# Fitting an antibody to molybdopterin synthase

How can one binder cover exposed aromatic rings and also satisfy the charges beside them? This site on the molybdopterin synthase catalytic subunit of an Acidobacteriota bacterium poses that problem, with tryptophans and a tyrosine lying near a charged helix. Every structure and binding outcome here is computed, not measured.

Target sequence: MPTQELARALKTPGDGALVVFEGIVRNHSGGRRTLYLDYQAYESMAVRKMREVGDWVREHYPIAAIGMIHRLGRLEIGETSVAILVTSAHRHAALEACHEAINRLKRLVPIWKKEYFEDGGVWAEGSTLGEEAKGFAAEPGRKFEAEIAGRAGIRELTD

Starting antibody Fv: VH: EVQLVQSGGGLVQPGRSLRLSCTASGFTNNAGINSWVRQAPGKGLEWVGFIFDKAHGGTTEYAASVKGRFTISRDDSKSIAYLQMNSLKTEDTAVYYCTRIIGHSVYWGQGTLVTVSS VL: DVVMTQSPLSLPVTPGEPASISCRSSQSLSYGNDRNFLDWYLQKPGQSPQLLIYLASNRASGVPDRFSGSGSGTDFTLKISRVEAEDVGVYYCMQQNPDGPPTFGPGTKVDIK

Predicted starting complex, target first:
């Protein structure tokens, strides 16, 4: 996850807060031991929906910038699947915006997870607010899929 | 075996309505986007619209040529997706395919012919 | 909407020989360095379309390795290294630009000579 690089790209001298959320692969889901996850996406639509989430959050919260990165492919226990970064003058707006962003990302963006348990892989039906389960796509060998990133507000800061 | 089985269709006059059904079987759950694609006789493929799975908001999107006239819905308790076609025009004559999209996998139904003619 | 074109529109082939189909888009389909939002479908006679290639160069599950896709930006190619009789049908490219609806090319009909 290139979170430090993205944080440097988002921050400006006017910012007094940076919030970083990371979704992390857990070793259990629904009472079953998770071996690994496989995230897949309808990638073009996921890009569009992540942009829409970022735009909506920036429009409704007094923040400076928001960036979102989601990994695809196979992820192991303890790996980061998603990162959301929000910059703002003050912490309250950044925290609230980040919370809303992750909830909207999970609800609106077509990224599916296949959970591999001891007896095979199962597509998760998805999650509502506060769900703990997440998913990834399996890749051959050592590869991870390229991340899908929505960067609403970044263009307004780079000038 | 994973499959999508379509029903509905037939010959109707312009201005009338039809509802197409797409029944999923062999899927472990209701994850994925349902879409509709049509093919006019002797012509190529045209996207009609999407409906997202409940996990992703259940929202719909439509091609400009059908927006306001067609409605896509799904009933996850029955594993059925629907295409309600209202105010049909002769230009809507086509074979209609339903699909299910999950990640990089796309499943197709067998197609259903709709003929709009006076 | 993104306009897709294909060349040739009709391609008579001899089994055992290679075949190549070109697809062009009116806008770039590149996103980032390595994602091109272009898929290839085959519709065999009397059948529904089936996905062959996704994201320009990835073979879909179960697709023989004689099929390959390449290209970037606005120019894409589907190749069949050694055509077989079962490869007859109409080949469509489809774009999935994030900023608009999916659109298909006009199709390339592949037939045995």
């Amino acid at each position: 996850m290139p979170t430090q690089e993205l944080a440097r790209a988002l921050k400006t001298p006017g910012d007094g807060a940076l919030v970083v959320f990371e979704g992390i692969v857990r070793n259990h889901s629904g009472g079953r031991r998770t071996l690994y996850l496989d995230y897949q996406a309808y990638e073009s639509m996921a890009v569009r929906k992540m942009r829409e989430v970022g735009d909506w959050v920036r429009e409704h919260y007094p923040i400076a910038a928001i960036g979102m990165i989601h990994r695809l492919g196979r992820l192991e226990i303890g790996e980061t699947s998603v990162a959301i970064l929000v910059t703002s003058a003050h912490r309250h707006a950044a925290l609230e915006a980040c919370h809303e962003a992750i909830n909207r990302l999970k609800r609106l963006v077509p990224i599916w997870k296949k959970e591999y348990f001891e007896d095979g892989g199962v597509w998760a039906e998805g999650s509502t607010l506060g769900e703990e389960a997440k998913g990834f796509a399996a890749e051959p060998g050592r590869k991870f899929e390229a991340e899908i990133a929505g960067r609403a507000g970044i263009r307004e800061l780079t000038d | 075996e994973v499959q999508l089985v379509q029903s509905g269709g037939g010959l109707v006059q312009p201005g009338r309505s039809l509802r197409l059904s797409c029944t999923a079987s062999g899927f472990t759950n209701n994850a994925g986007i349902n879409s509709w694609v049509r093919q006019a006789p002797g012509k190529g493929l045209e996207w009609v619209g999407f409906i997202f799975d409940k996990a992703h908001g259940g929202t719909t999107e439509y091609a400009a040529s059908v927006k306001g006239r067609f409605t896509i819905s799904r009933d996850d308790s029955k594993s059925i997706a629907y295409l309600q076609m209202n105010s049909l025009k002769t230009e809507d004559t086509a074979v209609y395919y339903c699909t299910r999209i999950i990640g990089h996998s796309v499943y197709w139904g067998q197609g259903t012919l709709v003929t709009v003619s006076s | 909407d993104v306009v897709m074109t294909q060349s040739p529109l009709s391609l008579p082939v001899t089994p055992g020989e290679p075949a190549s189909i070109s697809c062009r888009s009116s806008q770039s389909l590149s996103y980032g360095n390595d994602r091109n939002f272009l898929d290839w479908y085959l519709q065999k006679p009397g059948q529904s379309p089936q996905l062959l290639i996704y994201l320009a160069s990835n073979r879909a599950s179960g697709v023989p390795d004689r099929f390959s896709g390449s290209g970037s930006g606005t120019d894409f190619t589907l190749k069949i290294s050694r055509v077989e009789a079962e490869d007859v049908g109409v080949y469509y490219c489809m774009q999935q630009n994030p900023d608009g609806p999916p659109t298909f090319g006009p199709g390339t009909k592949v037939d045995i000579k």

H: and L: mark the antibody's heavy and light chains, each numbered sequentially, and residues without a prefix belong to the target. Each variant is built on the working design, the best so far, and compared with it.

## CDR-H2 and neighbouring loops

H:I33→N, H:F52→H and H:H56→A together make a much poorer predicted binder. Originally, H:I33 covers Y42 and W112, H:F52 meets M45, K49 and P110, and H:H56 lies along R107 to W112, hydrogen-bonding to the backbone of V109 and I111. The variant has no reliable pose, plausibly because so much nonpolar contact and hydrogen bonding is removed at once.

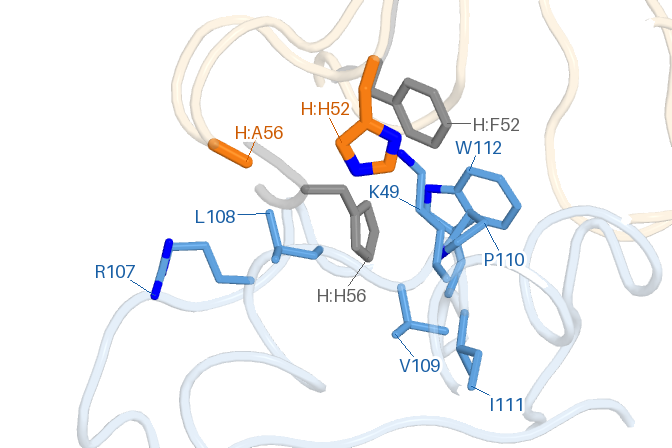
H:H56→A and H:F52→H overlaid on the earlier pose near K49, P110 and W112, with old side chains gray, new ones orange and target residues blue. Only one of the repeated predictions is pictured each time, with dashes for its possible hydrogen bonds; the text follows the consensus of the predictions, so the two can differ.

With H:G32→R, H:I102→V and L:D99→Y, computed binding goes down. The arginine reaches W112, but the shorter valine lets go of W112 and W123, and the tyrosine trades a salt bridge to R51 for a hydrogen bond and packing. The pose also moves, obscuring individual effects.

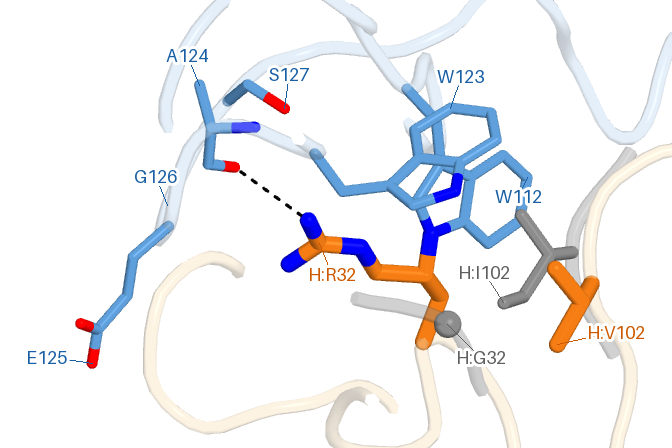
H:G32→R and H:I102→V near W112 and W123.

The pair H:F52→Y and H:H56→Q scores below the working design. Tyrosine keeps M45 and P110 but loses K49, as does the H:E61 salt bridge. Glutamine retains only L108, suggesting that it cannot replace histidine's combination of a flat ring and backbone hydrogen bonds.

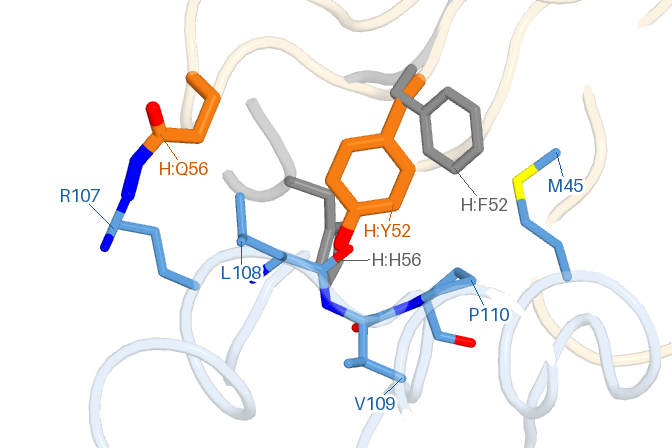
H:H56→Q and H:F52→Y near M45, L108 and P110, with the old binder overlaid on the new pose.

Predicted binding is far weaker after H:F52→D and L:P102→F, and no dependable pose emerges. Aspartate puts a charge where phenylalanine covered M45 and P110, which is probably costly. Added bulk at L:102, where proline only grazed Y42, may also contribute.

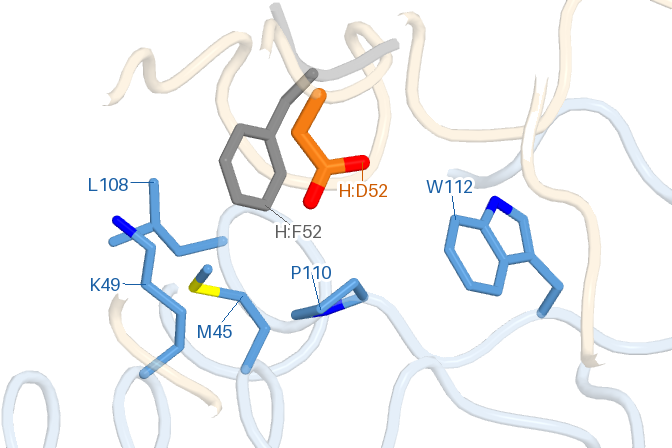
H:F52→D overlaid on the earlier pose near M45, K49 and P110.

## The polar contacts at R107 and E43

Combining H:G57→S with L:D34→I gives a better predicted binder. Serine takes over glycine's hydrogen bond to the R107 backbone, while isoleucine brushes D159, where the old aspartate had no stable contact. L:Q96 gains a hydrogen bond to Y42, although H:N29 and H:H104 lose theirs to W123 and Q40. These mixed changes do not clearly explain the gain. Both mutations enter the working design.

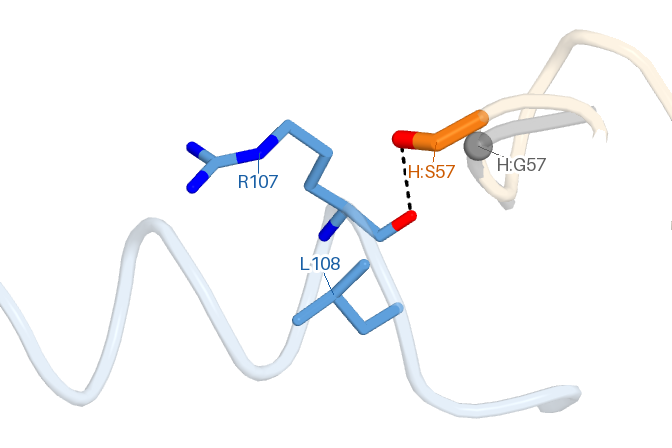
H:G57→S beside R107 and L108.

H:S105→K with L:R35→V sends computed binding down. Neither residue at H:105 holds the target. Valine, however, gives up arginine's salt bridge to E43 and hydrogen bond to the E147 backbone, the likelier source of the loss.

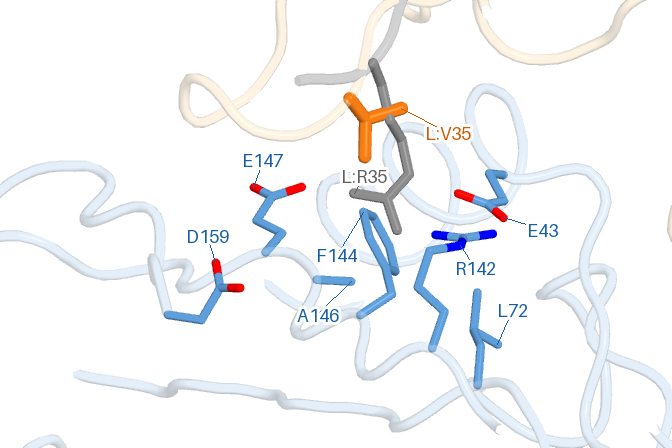
L:R35→V near E43, R142 and E147.

The variant carrying H:N29→P, H:S57→L and H:G103→Y scores far below the working design. Proline abandons asparagine's contacts with S127 and T128, and leucine rests against R107 and L108 without serine's hydrogen bond. Tyrosine adds contact with Q40, W112, K114 and E125, yet that does not compensate, perhaps because replacing glycine and introducing proline strain the loops.

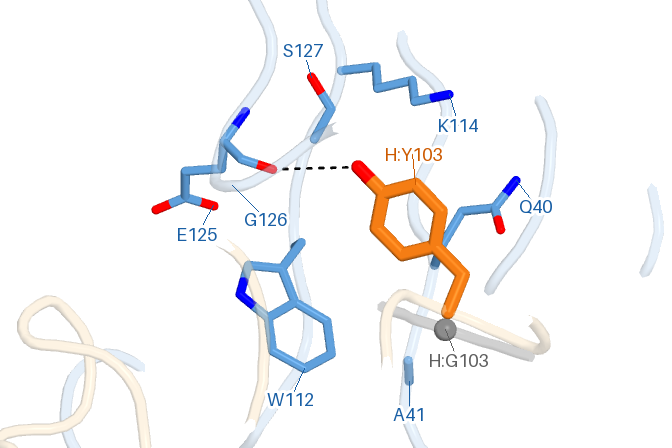
H:G103→Y near Q40, W112, K114 and E125.

## CDR-L3 and the charged helix

H:G32→K, L:G32→Y and L:P98→Q yield a poorer predicted binder. Lysine reaches W112 and W123, whereas tyrosine, like the glycine before it, only skims the target. Glutamine loses proline's close fit against S44, V47 and R48, and the pose shifts. Proline's compact ring may suit this helix better than a flexible polar chain.

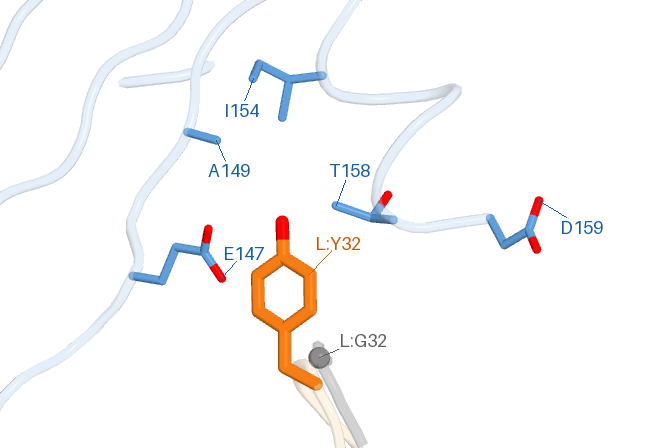
L:G32→Y near E147, I154 and D159.

Predicted binding weakens with H:T28→S, H:S57→D and L:P98→A. Serine loses threonine's contact with G130, and alanine keeps only V47 of proline's partners. Aspartate swaps the hydrogen bond to R107's backbone for a salt bridge to its side chain, a reminder that a new charge pair does not guarantee an overall gain.

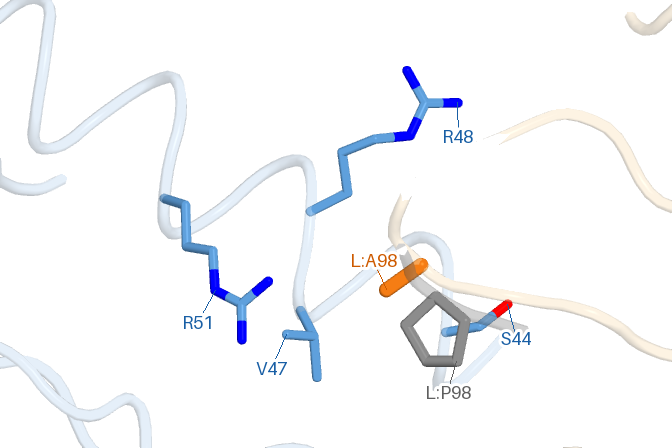
L:P98→A facing S44, V47 and R48.

After H:S105→H, L:P98→N and L:D99→S, computed binding is essentially unchanged, and the working design stays. The new histidine just reaches Q40, while proline's packing, the R51 salt bridge and the contacts of H:H104 with E43 all disappear. The contacts do not explain this tolerance, but evidently neither L:P98 nor L:D99 is indispensable.

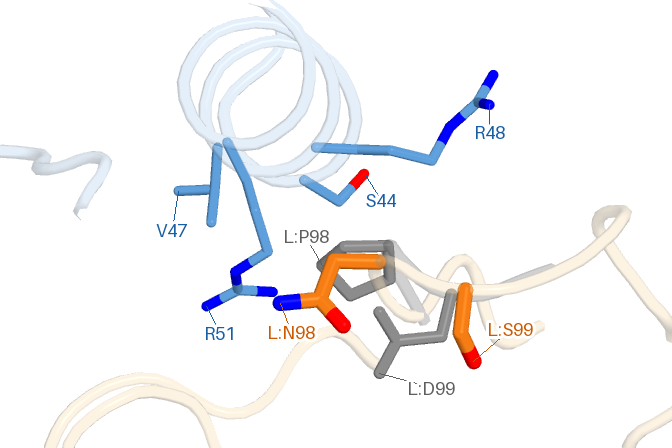
L:P98→N and L:D99→S near S44, R48 and R51.

## Around Y42, W112 and W123

H:I33→L plus H:I101→A scores below the working design. Leucine still covers Y42 and W112, but alanine no longer reaches Y42, and L:Q96 loses a hydrogen bond to S44. Uncovering part of the tyrosine ring is a plausible cost.

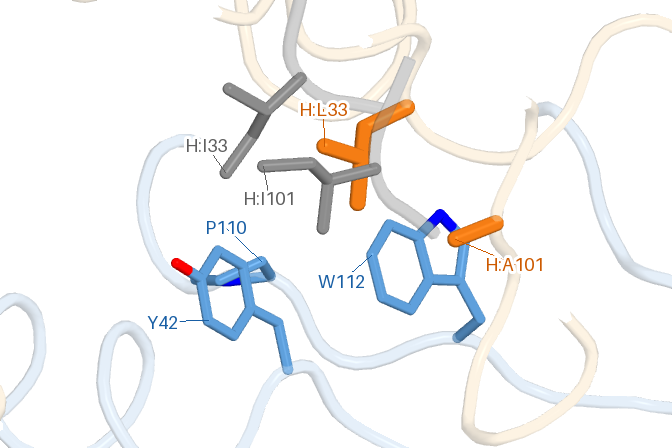
H:I33→L and H:I101→A beside Y42 and W112.

With H:I33→S and H:S57→D, predicted binding is much weaker. Aspartate again pairs with R107, while serine leaves Y42 and scarcely meets W112. The earlier variant containing this aspartate suffered less, which points to a need for nonpolar bulk at H:33, though its other mutations differed.

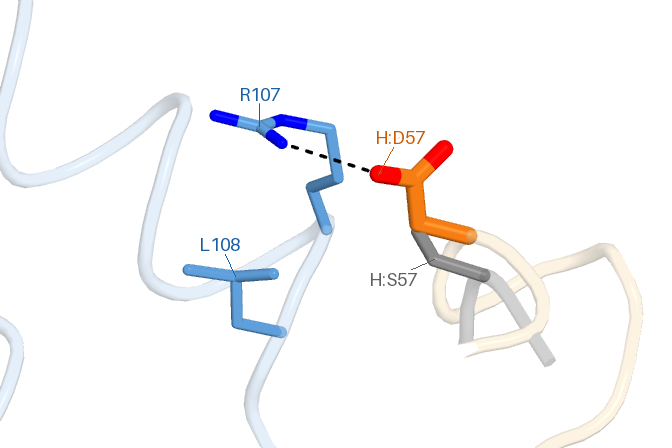
H:S57→D beside R107 and L108.

Computed binding goes up with H:A31→L, H:I102→F and L:N97→L. Leucine at H:31 turns alanine's glancing contact into packing against W112, W123 and E125. Phenylalanine engages both tryptophans, whereas isoleucine in the working design touched L129. L:97 has no lasting contact either way. Fuller burial of the indole rings probably helps, and all three mutations are carried forward.

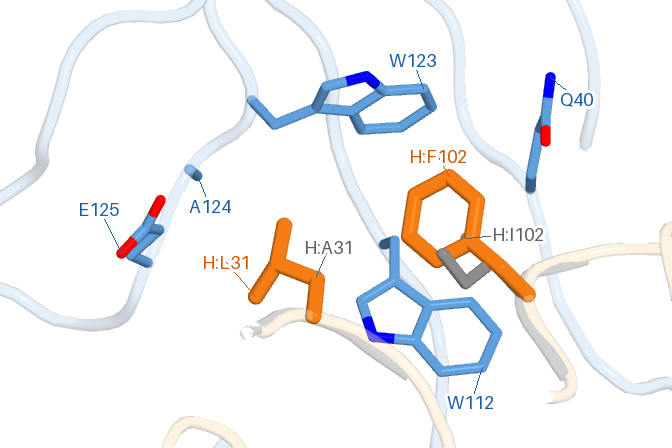
H:A31→L and H:I102→F near W112, W123 and E125, with the old binder overlaid on the new pose.

H:L31→P, H:G32→L and H:G103→N produce a far poorer predicted binder. Proline surrenders the contacts with both tryptophans and E125. The new leucine finds P110 and W112 and asparagine hydrogen-bonds to Q40, but the pose moves and both H:I33 and H:D53 lose W112. The new contacts seem to come at the expense of established ones.

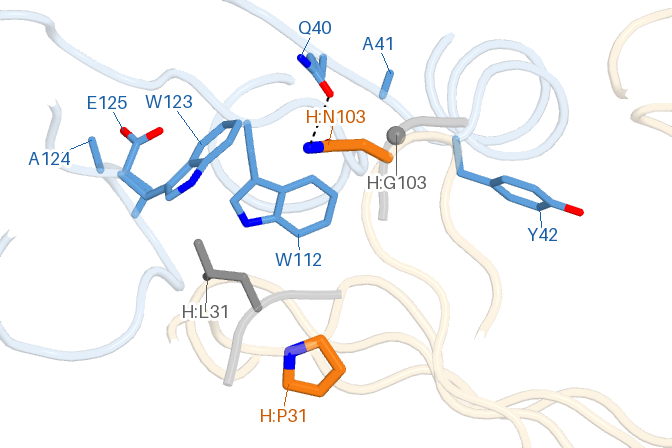
H:G103→N and H:L31→P near Q40, W112 and W123.

## The surface flanking P110

Predicted binding becomes far weaker with H:N29→S and H:D53→M. Asparagine had only grazed W123 and E125, and serine makes no stable contact. Methionine cannot replace aspartate's hydrogen bond to W112, and in the shifted pose H:H56 loses L108 and V109. That hydrogen bond may help position all of CDR-H2.

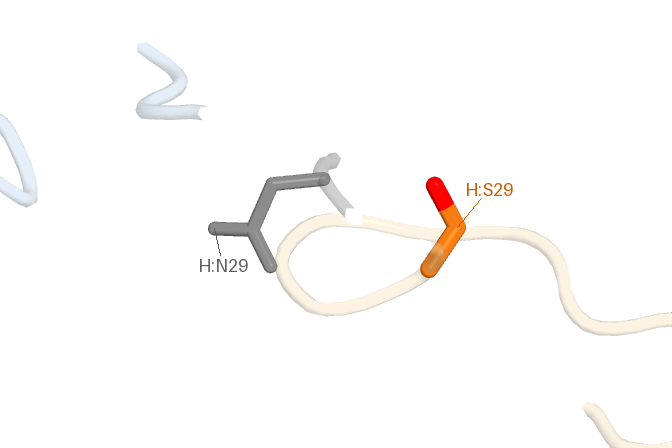
H:N29→S, with the old binder overlaid on the new pose and no target residue close enough to draw.

The combination of H:F52→L, H:A55→L and L:Q96→H scores above the working design and replaces it. Leucine at H:52 keeps K49 and P110, while H:I33 picks up the M45 contact it gives up. H:L55 lies against E125, which alanine hardly reached. Histidine preserves glutamine's contacts with Y42 and S44 and adds a hydrogen bond to S44, and the L:P98 backbone now bonds to R48. The gain may be shared among these adjustments.

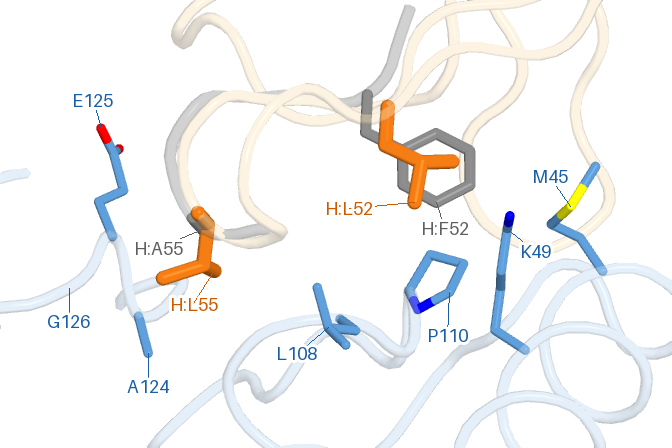
H:F52→L and H:A55→L near M45, K49, P110 and E125.

## What this target asks of a binder

That last variant is the best overall, a much better predicted binder than the start, with a confidently modelled interface. It carries H:A31→L, H:F52→L, H:A55→L, H:G57→S, H:I102→F, L:D34→I, L:Q96→H and L:N97→L.

Final design: VH: EVQLVQSGGGLVQPGRSLRLSCTASGFTNNLGINSWVRQAPGKGLEWVGFILDKLHSGTTEYAASVKGRFTISRDDSKSIAYLQMNSLKTEDTAVYYCTRIFGHSVYWGQGTLVTVSS VL: DVVMTQSPLSLPVTPGEPASISCRSSQSLSYGNIRNFLDWYLQKPGQSPQLLIYLASNRASGVPDRFSGSGSGTDFTLKISRVEAEDVGVYYCMQHLPDGPPTFGPGTKVDIK

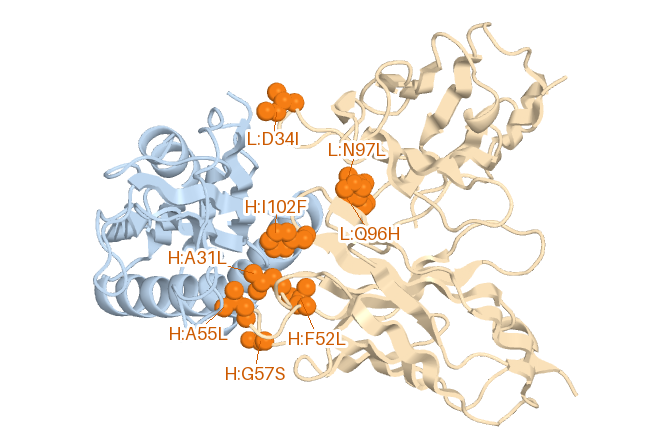
The final complex, with the target pale blue, the binder pale orange and side chains that differ from the start as orange spheres.

Mutations always came in groups, so preferences at single positions are inferences. The predictions favor nonpolar cover for the aromatic rings: leucine at H:31 and phenylalanine at H:102 against W112 and W123, and isoleucines at H:33 and H:101 against Y42. Beside P110, they favor leucine or phenylalanine at H:52.

Around this core, the models favor well-placed polar groups: H:D53 for W112, H:H56 and H:S57 for the backbone between R107 and I111, and L:H96 for Y42 and S44. L:R35 complements E43, and H:E61 pairs with R48 and K49, while L:98 and L:99 allow some substitution.

The predictions argue against making H:33 or H:52 small and polar, putting proline at H:29 or H:31, and enlarging the glycines at H:32 and H:103, even when the larger side chain finds new contacts.